The starting design is an 85-residue minibinder set against a bacterial DUF3887 domain-containing protein. It sits mainly on a helical face of the target, reaching some neighboring strands and loops. Structures and outcomes here are computed rather than measured: we infer the effect of each sequence change from how a model judges the predicted interface.

Target sequence: MKTAFLCLCMIPFFIGNNLSYAQEVRVAETSYSNIANDTLLPLFEALKEGDVETIRQCISGDMYDRYKTLLEQNKNYPKFLRKFYLGAKFRIERVIAIDGDVIVDVTIDLPNSGTHLTKLRIRKATSSAQGGDILVAWKVVRKIKK

Starting binder: VDDEEFEFFQLYFLKDYFDDETFRRIERAAYRAFRSFSRRRRRRSRSFSLSDLTTFYRILKRVIKRFFPSFSFSLEEFEDLFILV

In silico complex, binder last:
């Protein structure tokens, strides 16, 4: 309760600094909501269900290149995913905007494998929909080794 | 455990290191060793843990060492073949 309230700034006299900080916070919060709701939550549910098509839609770049054969050609990978992620709980611990990308720390609690941390680099992808609208999707582009 | 569990541990990354005949020999040896491990598991296991993956890594590493003693890969590298999150 303390930090978000304090970040909204009760003191207008620091408008220059508060504007930069508030603008940075709003961008991070907007990106967080879009990333969590439109990308990470669907990805986490797809992992537990073995829904390889949804997983494929949530990733791009290096992540897609590394896993595309498993996702697109391995008939038994959905079953592996369902068994591995059975009972899994995912928590988004931290979201950091870096150079237009977003780094997300995720904790995965696996009932039979313990608790593990992974760091994901997420990048905005822009595409055209039918009708000419611009679609914006955040995609996981790589797993960060640490 | 059946052939399906073995099949999702894709060994295709080994094709860059061995000719087709050597790769097939490694694949057959890994399958036999994996079947031995699988007979000791509960038949109705609904889950697959990191411990299970670690055991398969150790089996595969031992098999590959028989054909190519200097070839190595870490458990983390093996896990990353299958676990994207």
């Amino acid at each position: 309760m303390k930090t978000a309230f304090l970040c909204l700034c009760m003191i207008p006299f620091f408008i220059g600094n508060n504007l930069s900080y508030a603008q940075e916070v709003r961008v991070a919060e907007t990106s967080y909501s879009n990333i969590a709701n439109d990308t990470l939550l669907p990805l986490f549910e797809a992992l537990k269900e073995g829904d390889v098509e949804t997983i494929r839609q949530c990733i791009s770049g290096d992540m897609y290149d590394r896993y595309k054969t498993l996702l697109e050609q391995n008939k038994n990978y959905p079953k592996f995913l369902r068994k591995f992620y059975l009972g899994a709980k995912f928590r988004i611990e931290r979201v950091i905007a870096i150079d237009g990308d977003v780094i997300v720390d995720v904790t995965i609690d696996l009932p039979n494998s313990g608790t593990h941390l992974t760091k994901l680099r997420i990048r905005k992808a822009t595409s055209s929909a039918q009708g000419g609208d611009i679609l914006v999707a955040w995609k996981v582009v790589r797993k960060i080794k640490k | 455990v059946d052939d399906e569990e073995f099949e999702f541990f894709q060994l295709y990354f080994l094709k860059d290191y061995f000719d087709d005949e050597t790769f097939r020999r490694i694949e057959r040896a890994a399958y036999r060793a994996f079947r031995s491990f699988s007979r000791r598991r509960r038949r109705r296991s609904r889950s697959f843990s990191l411990s299970d993956l670690t055991t398969f890594y150790r089996i595969l590493k031992r098999v590959i060492k028989r054909f190519f003693p200097s070839f190595s890969f870490s458990l983390e590298e093996f896990e990353d073949l299958f676990i994207l999150v």

Three binder segments make contact. Near the N-terminus, Glu4 and Glu5 pair with target Lys79 and Lys83, while Phe8 rests against target Asn76 and Phe80. In the middle, Phe48 and Leu50 cover target Phe80 and Phe84. The C-terminal stretch, Asp80 to Val85, combines nonpolar contacts with backbone hydrogen bonds. Every substitution is in the binder, and each mutant is compared with the parent, the best design so far.

We begin with L50Y. Leu50, in the binder's third helix, touches target Phe84, Ser113 and His116, and its backbone bonds to Ser113. The takeaway is that predicted binding deteriorates sharply. The model cannot place this mutant reliably, so there are no new contacts to interpret. The starting design remains the parent.

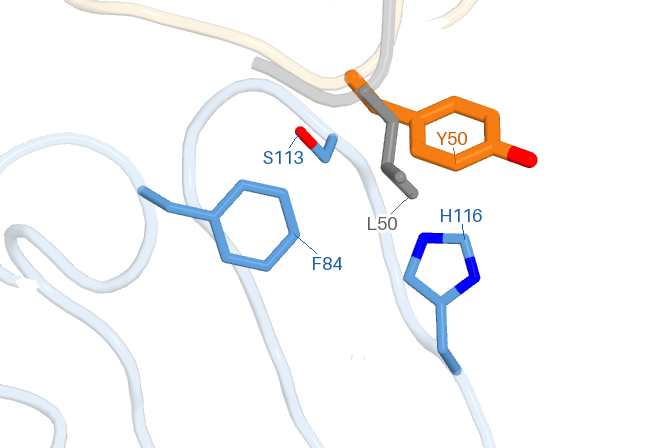
L50Y, laid onto the earlier pose, beside target Phe84, Ser113 and His116, with the old side chain gray, the new one orange and target residues blue. In every panel, a dashed line is a polar contact in that particular model; the description keeps to bonds found in a majority of the models.

Next comes S47T + L50Y + L84P. Loop residue Ser47 hydrogen-bonds to target Asn112, Leu50 sits as before, and Leu84, in the tail, touches target Ile55 and Tyr67. Predicted binding after these substitutions is stronger, and this mutant becomes the parent. Thr47 gives up the hydrogen bond, Tyr50 keeps leucine's contacts and adds target Leu110, and Pro84 lies against target Leu47 and Tyr67. Proline may stiffen the tail usefully, but we cannot divide the credit. Since L50Y alone fares badly, its effect evidently depends on its companions.

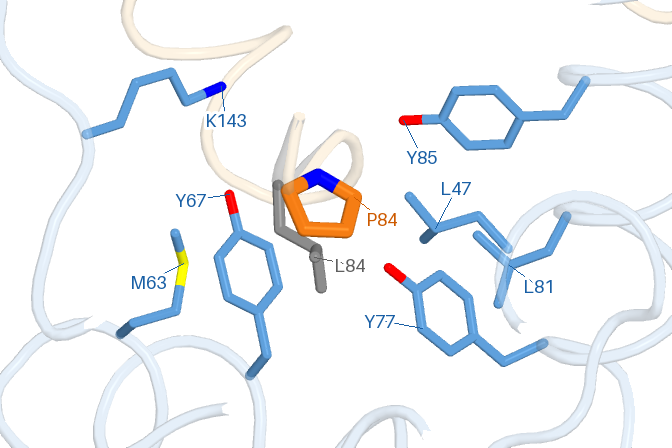
L84P among target residues including Leu47, Tyr67 and Tyr77.

In R46Y + L53G + E76R, Arg46 only grazes target Lys83 and Leu86, Leu53 grazes target Phe84, and Glu76, in the fourth helix, forms a salt bridge with target Lys145. Expected affinity, with the parent as reference, decreases greatly. No reliable pose emerges. Glycine may destabilize the third helix, and Arg76 could repel the lysine, but neither effect is isolated.

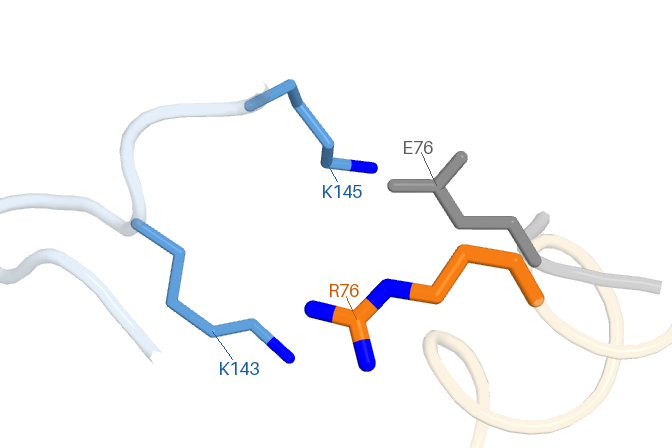
E76R near target Lys143 and Lys145.

Consider I83L. Ile83, in the tail, touches target Phe80 and Phe84 and makes backbone hydrogen bonds to target Tyr67 and Lys143. The takeaway here is that modelled binding holds roughly steady, so the parent stays. Leu83 keeps all these contacts, as suits a nonpolar isomer. Elsewhere, binder Val85 gains target Phe90, while binder Tyr50 loses target Leu110.

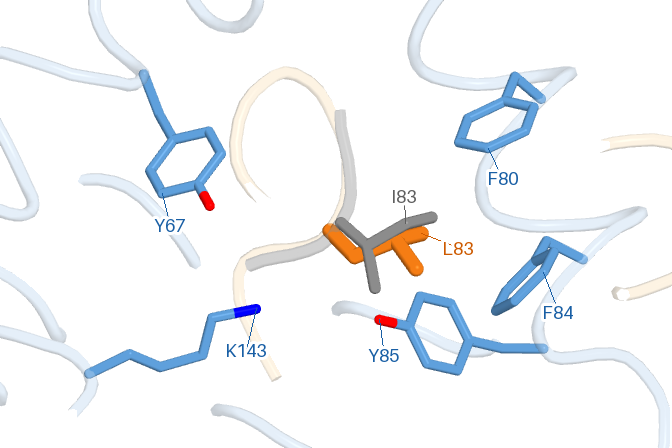
I83L with target Tyr67, Phe80, Phe84, Tyr85 and Lys143.

L53M changes the third-helix leucine that just brushes target Phe84. Predicted binding after L53M is about the same, and we keep the parent. Met53 reaches target Phe80, while binder Ile83 loses touch with that ring. Methionine is hydrophobic and comfortable in a helix, so it probably stands in for leucine.

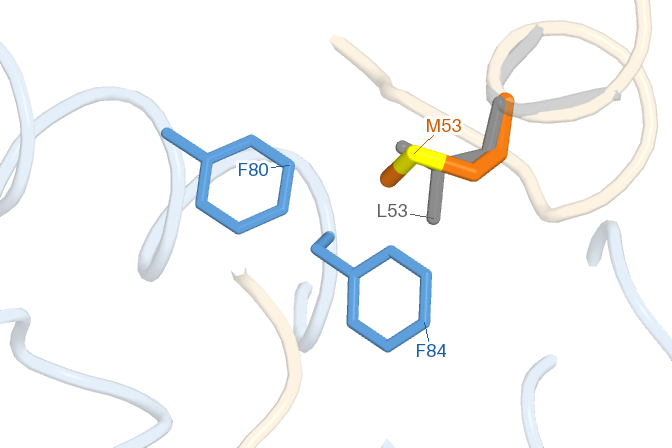
L53M beside target Phe80 and Phe84.

L53N replaces that same leucine, at the edge of target Phe84, with a polar residue. Computed affinity relative to the parent decreases steeply. Asn53 makes no lasting target contact, and binder Asp2 and Glu5 lose their salt bridges to target Lys79 and Lys83. Taken with the methionine and glycine mutants, this suggests that position 53 needs a hydrophobic helix former, perhaps to support the binder's own structure.

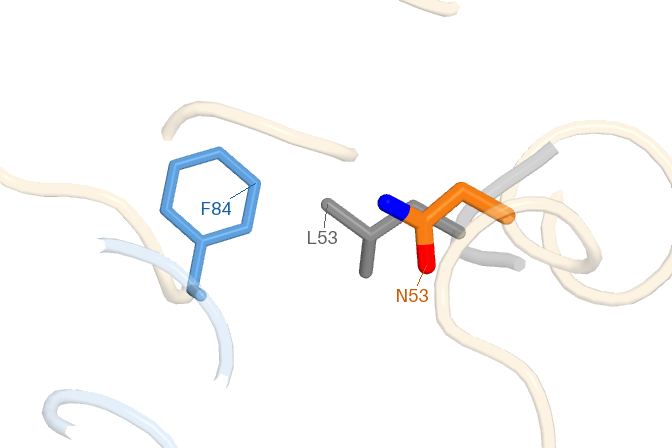
L53N beside target Phe84.

With I83Q we return to the isoleucine that lies against target Phe80 and Phe84. The takeaway is a large deterioration in predicted binding. Gln83 retains the backbone bonds and the Phe84 contact but loses Phe80. A polar amide is probably a poor partner for these aromatic rings, and the backbone bonds do not appear to compensate.

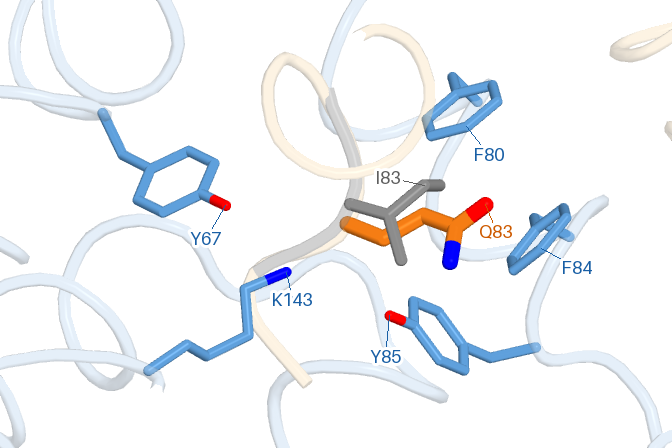
I83Q with target Tyr67, Phe80, Phe84, Tyr85 and Lys143.

F9L alters a residue in the N-terminal loop that has no consistent contact with the target. Modelled binding after F9L is stronger, making this the new parent. Leu9 has no consistent contact either, but its surroundings shift: binder Glu7 settles against target Asn76 and binder Phe82 against target Leu70, while Asp2 and Glu4 lose salt bridges to target Lys79. The benefit seems indirect, perhaps arising from how the loop is seated.

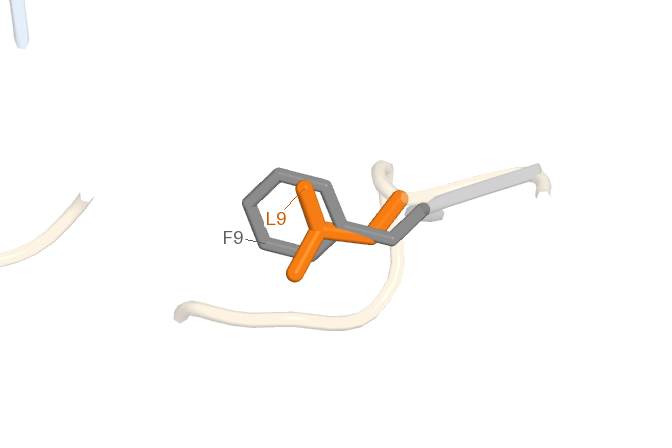
F9L, with no target residue close enough to draw.

E5I lies in the same loop, where Glu5 now has no stable target partner. Predicted affinity, measured against the new parent's, decreases. Ile5 finds no partner either. Binder Glu4 regains target Lys79, and Glu7 no longer nestles against target Asn76. These contacts do not clearly explain the result, although removing an acid near a lysine-bearing surface may be unfavorable.

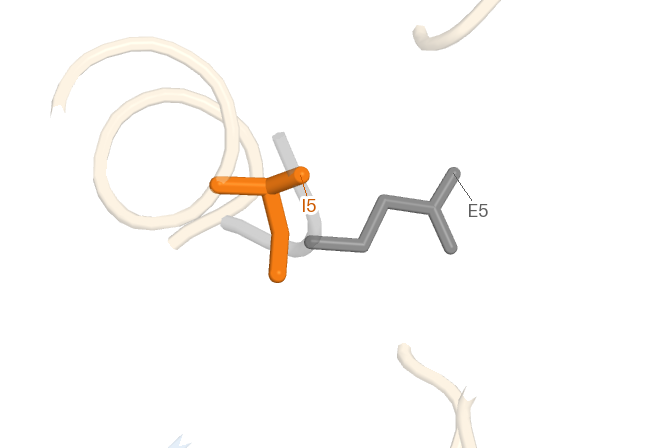
E5I, with no target residue near enough to show.

Now take F82V. Phe82, in the fourth helix, touches target Leu70, and its backbone bonds to target Tyr77. Our takeaway is that computed binding deteriorates severely. Val82 keeps the backbone bond and touches target Phe80, but loses Leu70. Valine is probably too short to fill the ring's space, and it is also less suited to a helix.

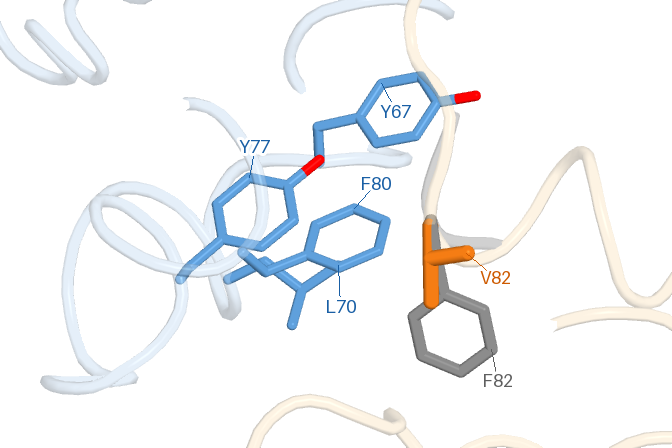
F82V with target Tyr67, Leu70, Tyr77 and Phe80.

F8E + F82V + V85N changes that same Phe82 and two other residues. Phe8 touches target Asn76, Tyr77 and Phe80, with a backbone bond to Asn74. Val85 touches target Leu47 and Ile108, with a backbone bond to Tyr85. Predicted binding after the three is much weaker. Glu8 turns to form a salt bridge with target Lys83, Val82 again misses Leu70, and Asn85 bonds to target Tyr85 and Lys143 but loses Leu47. The new polar contacts do not rescue the mutant. F82V alone is already very costly, so we learn little about the other two.

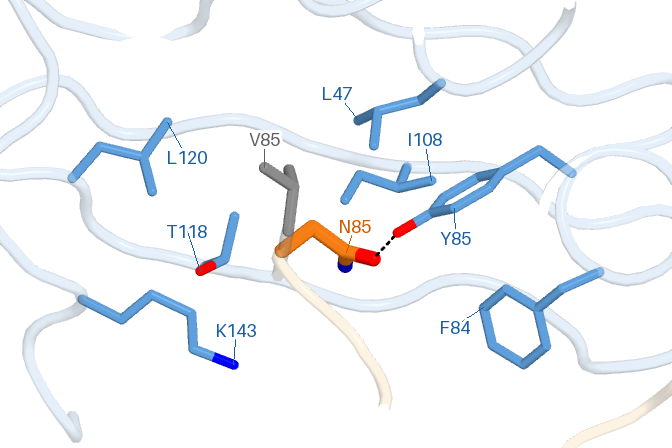
V85N among target residues including Leu47, Tyr85, Ile108 and Lys143.

In F8V + R46Y + S49R, Phe8 starts against target Asn76, Tyr77 and Phe80, Arg46 skims target Lys83 and Leu86, and Ser49 touches target Asn112. Expected affinity relative to the parent decreases markedly. All three replacements keep roughly the same neighbors, although Val8 loses the backbone bond to target Asn74, and binder Ser45 loses its own to target Lys83. Valine may cover the aromatic surface less fully, but the contacts do not single out a cause.

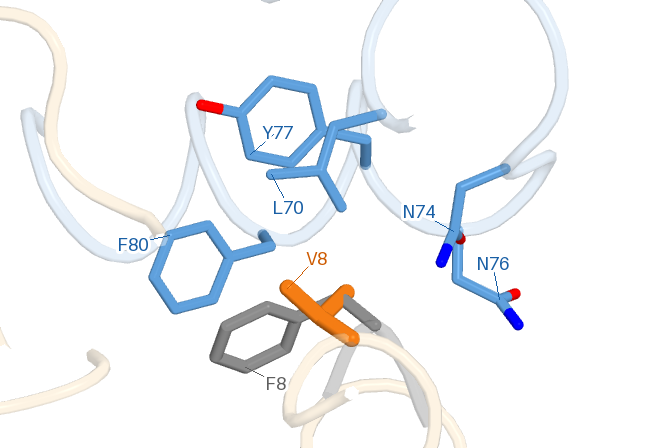
F8V with target Leu70, Asn74, Asn76, Tyr77 and Phe80.

Next is F48Y + Y50F + V85P. Phe48 lies against target Phe80, Lys83 and Phe84, with a backbone bond to Lys83. Tyr50 touches target Phe84, Leu110, Ser113 and His116, and Val85 meets target Leu47, Tyr85 and Ile108. The takeaway: predicted binding deteriorates greatly. Both aromatic replacements preserve their contacts, whereas Pro85 trades all of valine's for target Leu120, and binder Phe8 loses several partners. Proline has no backbone NH to donate and may redirect the tail, though it is not tested alone.

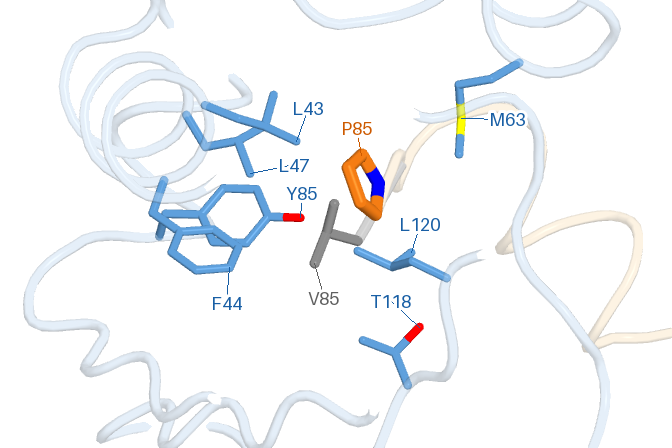
V85P among target residues including Leu47, Tyr85 and Leu120.

F8E on its own replaces the ring that meets target Asn76, Tyr77 and Phe80. Computed binding after F8E is weaker. Glu8 makes only a hydrogen bond to target Asn76, and nearby binder Gln10 comes away from target Leu70. A carboxylate probably cannot replace the nonpolar cover that phenylalanine gives the two target rings.

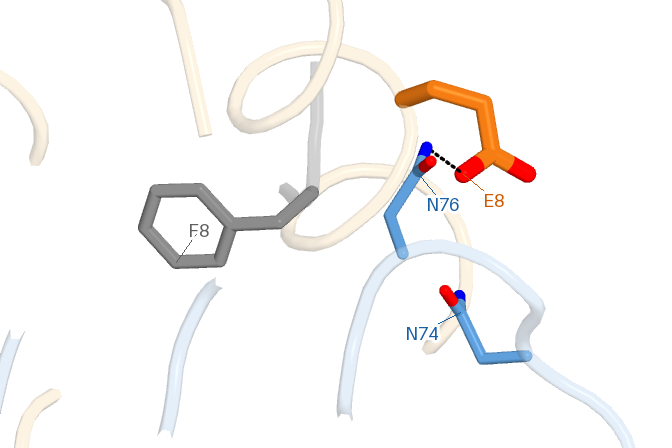
F8E with target Asn74 and Asn76, the old binder laid onto the new pose.

R46E + Y50L + P84L reverses a charge and restores two starting residues. Arg46 is at the fringe of target Lys83 and Leu86, Tyr50 spans target Phe84, Leu110, Ser113 and His116, and Pro84 touches target Tyr67. Modelled affinity, with the parent as reference, decreases sharply. Glu46 stays peripheral, Leu50 loses Leu110, and Leu84 reaches target Ile59, Met63, Tyr67 and Tyr77. Broader contact at one position is thus no guarantee of improvement. The result fits a useful role for Tyr50 or Pro84, but the charge reversal could also matter.

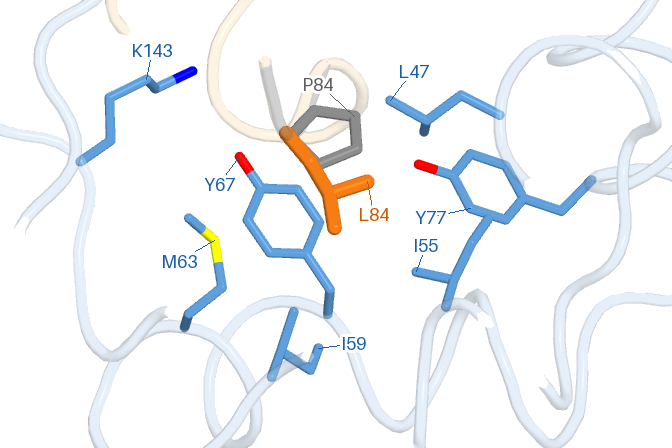
P84L among target residues including Ile59, Met63, Tyr67 and Tyr77.

We revisit I83L, now in the parent carrying Leu9, where Ile83 still touches target Phe80 and Phe84. This time the takeaway is that predicted binding deteriorates. Leu83 again preserves the local contacts, but binder Phe82 loses target Leu70, and Thr47 and Ser49 lose target Asn112. Leucine's different branching may disturb other contacts in this background, even though it is tolerated in the earlier one.

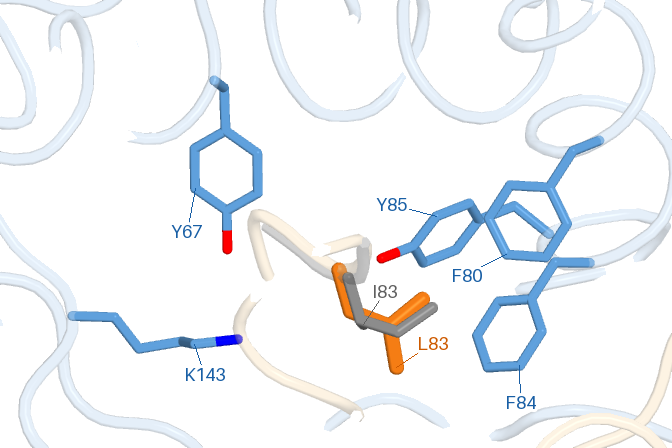
I83L in the Leu9 background, with target Tyr67, Phe80, Phe84, Tyr85 and Lys143.

L81R changes a fourth-helix leucine that only skirts target Tyr67 and Leu70. Expected binding after L81R is about the same, and the parent is retained. Arg81 sits near the like charge of target Arg66, while binder Asp80 gains a salt bridge to that arginine. The two effects may offset each other at this peripheral site.

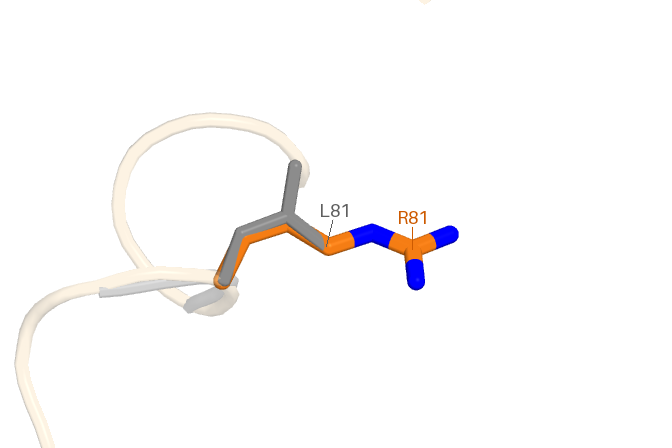
L81R, with no target residue close enough to draw.

In D3K + E76L + I83V, Asp3 and Glu76 have only glancing contact with target Lys79 and Lys145, respectively, while Ile83 touches target Phe80 and Phe84. Predicted affinity relative to the parent decreases. Lys3 and Leu76 find no lasting partners, and Val83 keeps the backbone bonds and Phe84 but loses Phe80. The shorter side chain, the removal of two acids near lysines, or both could be responsible.

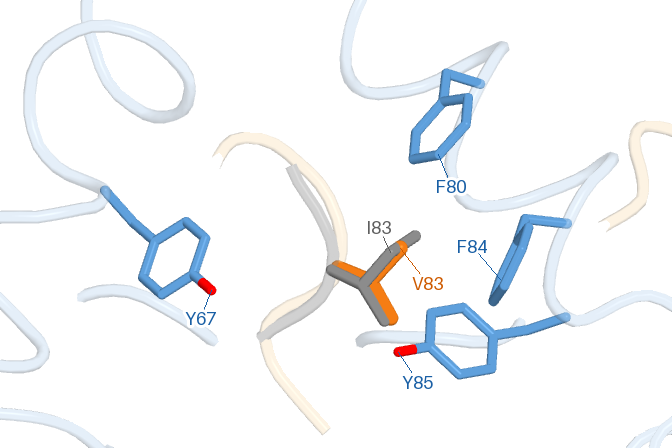
I83V with target Tyr67, Phe80, Phe84 and Tyr85.

The best design overall carries F9L + S47T + L50Y + L84P. It is predicted to bind far better than the starting design, and the model is confident of its interface.

Final binder: VDDEEFEFLQLYFLKDYFDDETFRRIERAAYRAFRSFSRRRRRRSRTFSYSDLTTFYRILKRVIKRFFPSFSFSLEEFEDLFIPV

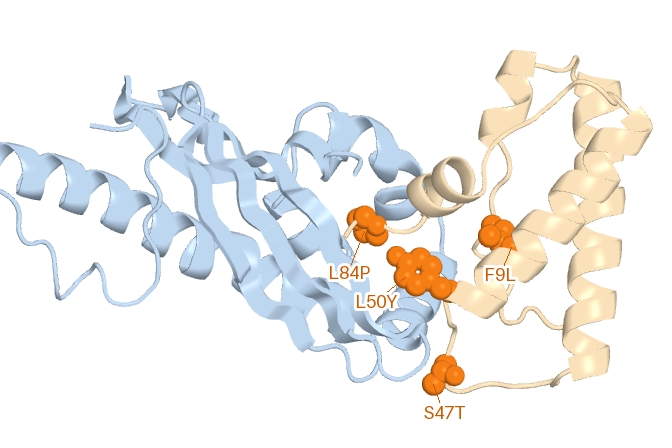
The final complex, with the target pale blue, the binder pale orange and side chains that differ from the start as orange spheres.

What does this target want? The predictions favor nonpolar cover for its Phe80, Phe84, Tyr77 and Leu70. On the binder, that means phenylalanine at 8 and 82 and isoleucine at 83, with leucine at 83 tolerated in only one background. Phe48 and Val85 also carry the modelled interface, though neither is varied alone. Backbone hydrogen bonds from binder positions 80, 82, 83 and 85 appear to fasten the tail, and Asp80 pairs with target Lys143 and Lys145.

The predictions also favor Tyr50 in company with Thr47 and Pro84, leucine at 9, leucine or methionine at 53, and the acid at 5, while position 81 accepts arginine. They argue against a polar residue at 8, 53 or 83, against shrinking Phe82, and against trading nonpolar contacts for extra salt bridges or hydrogen bonds.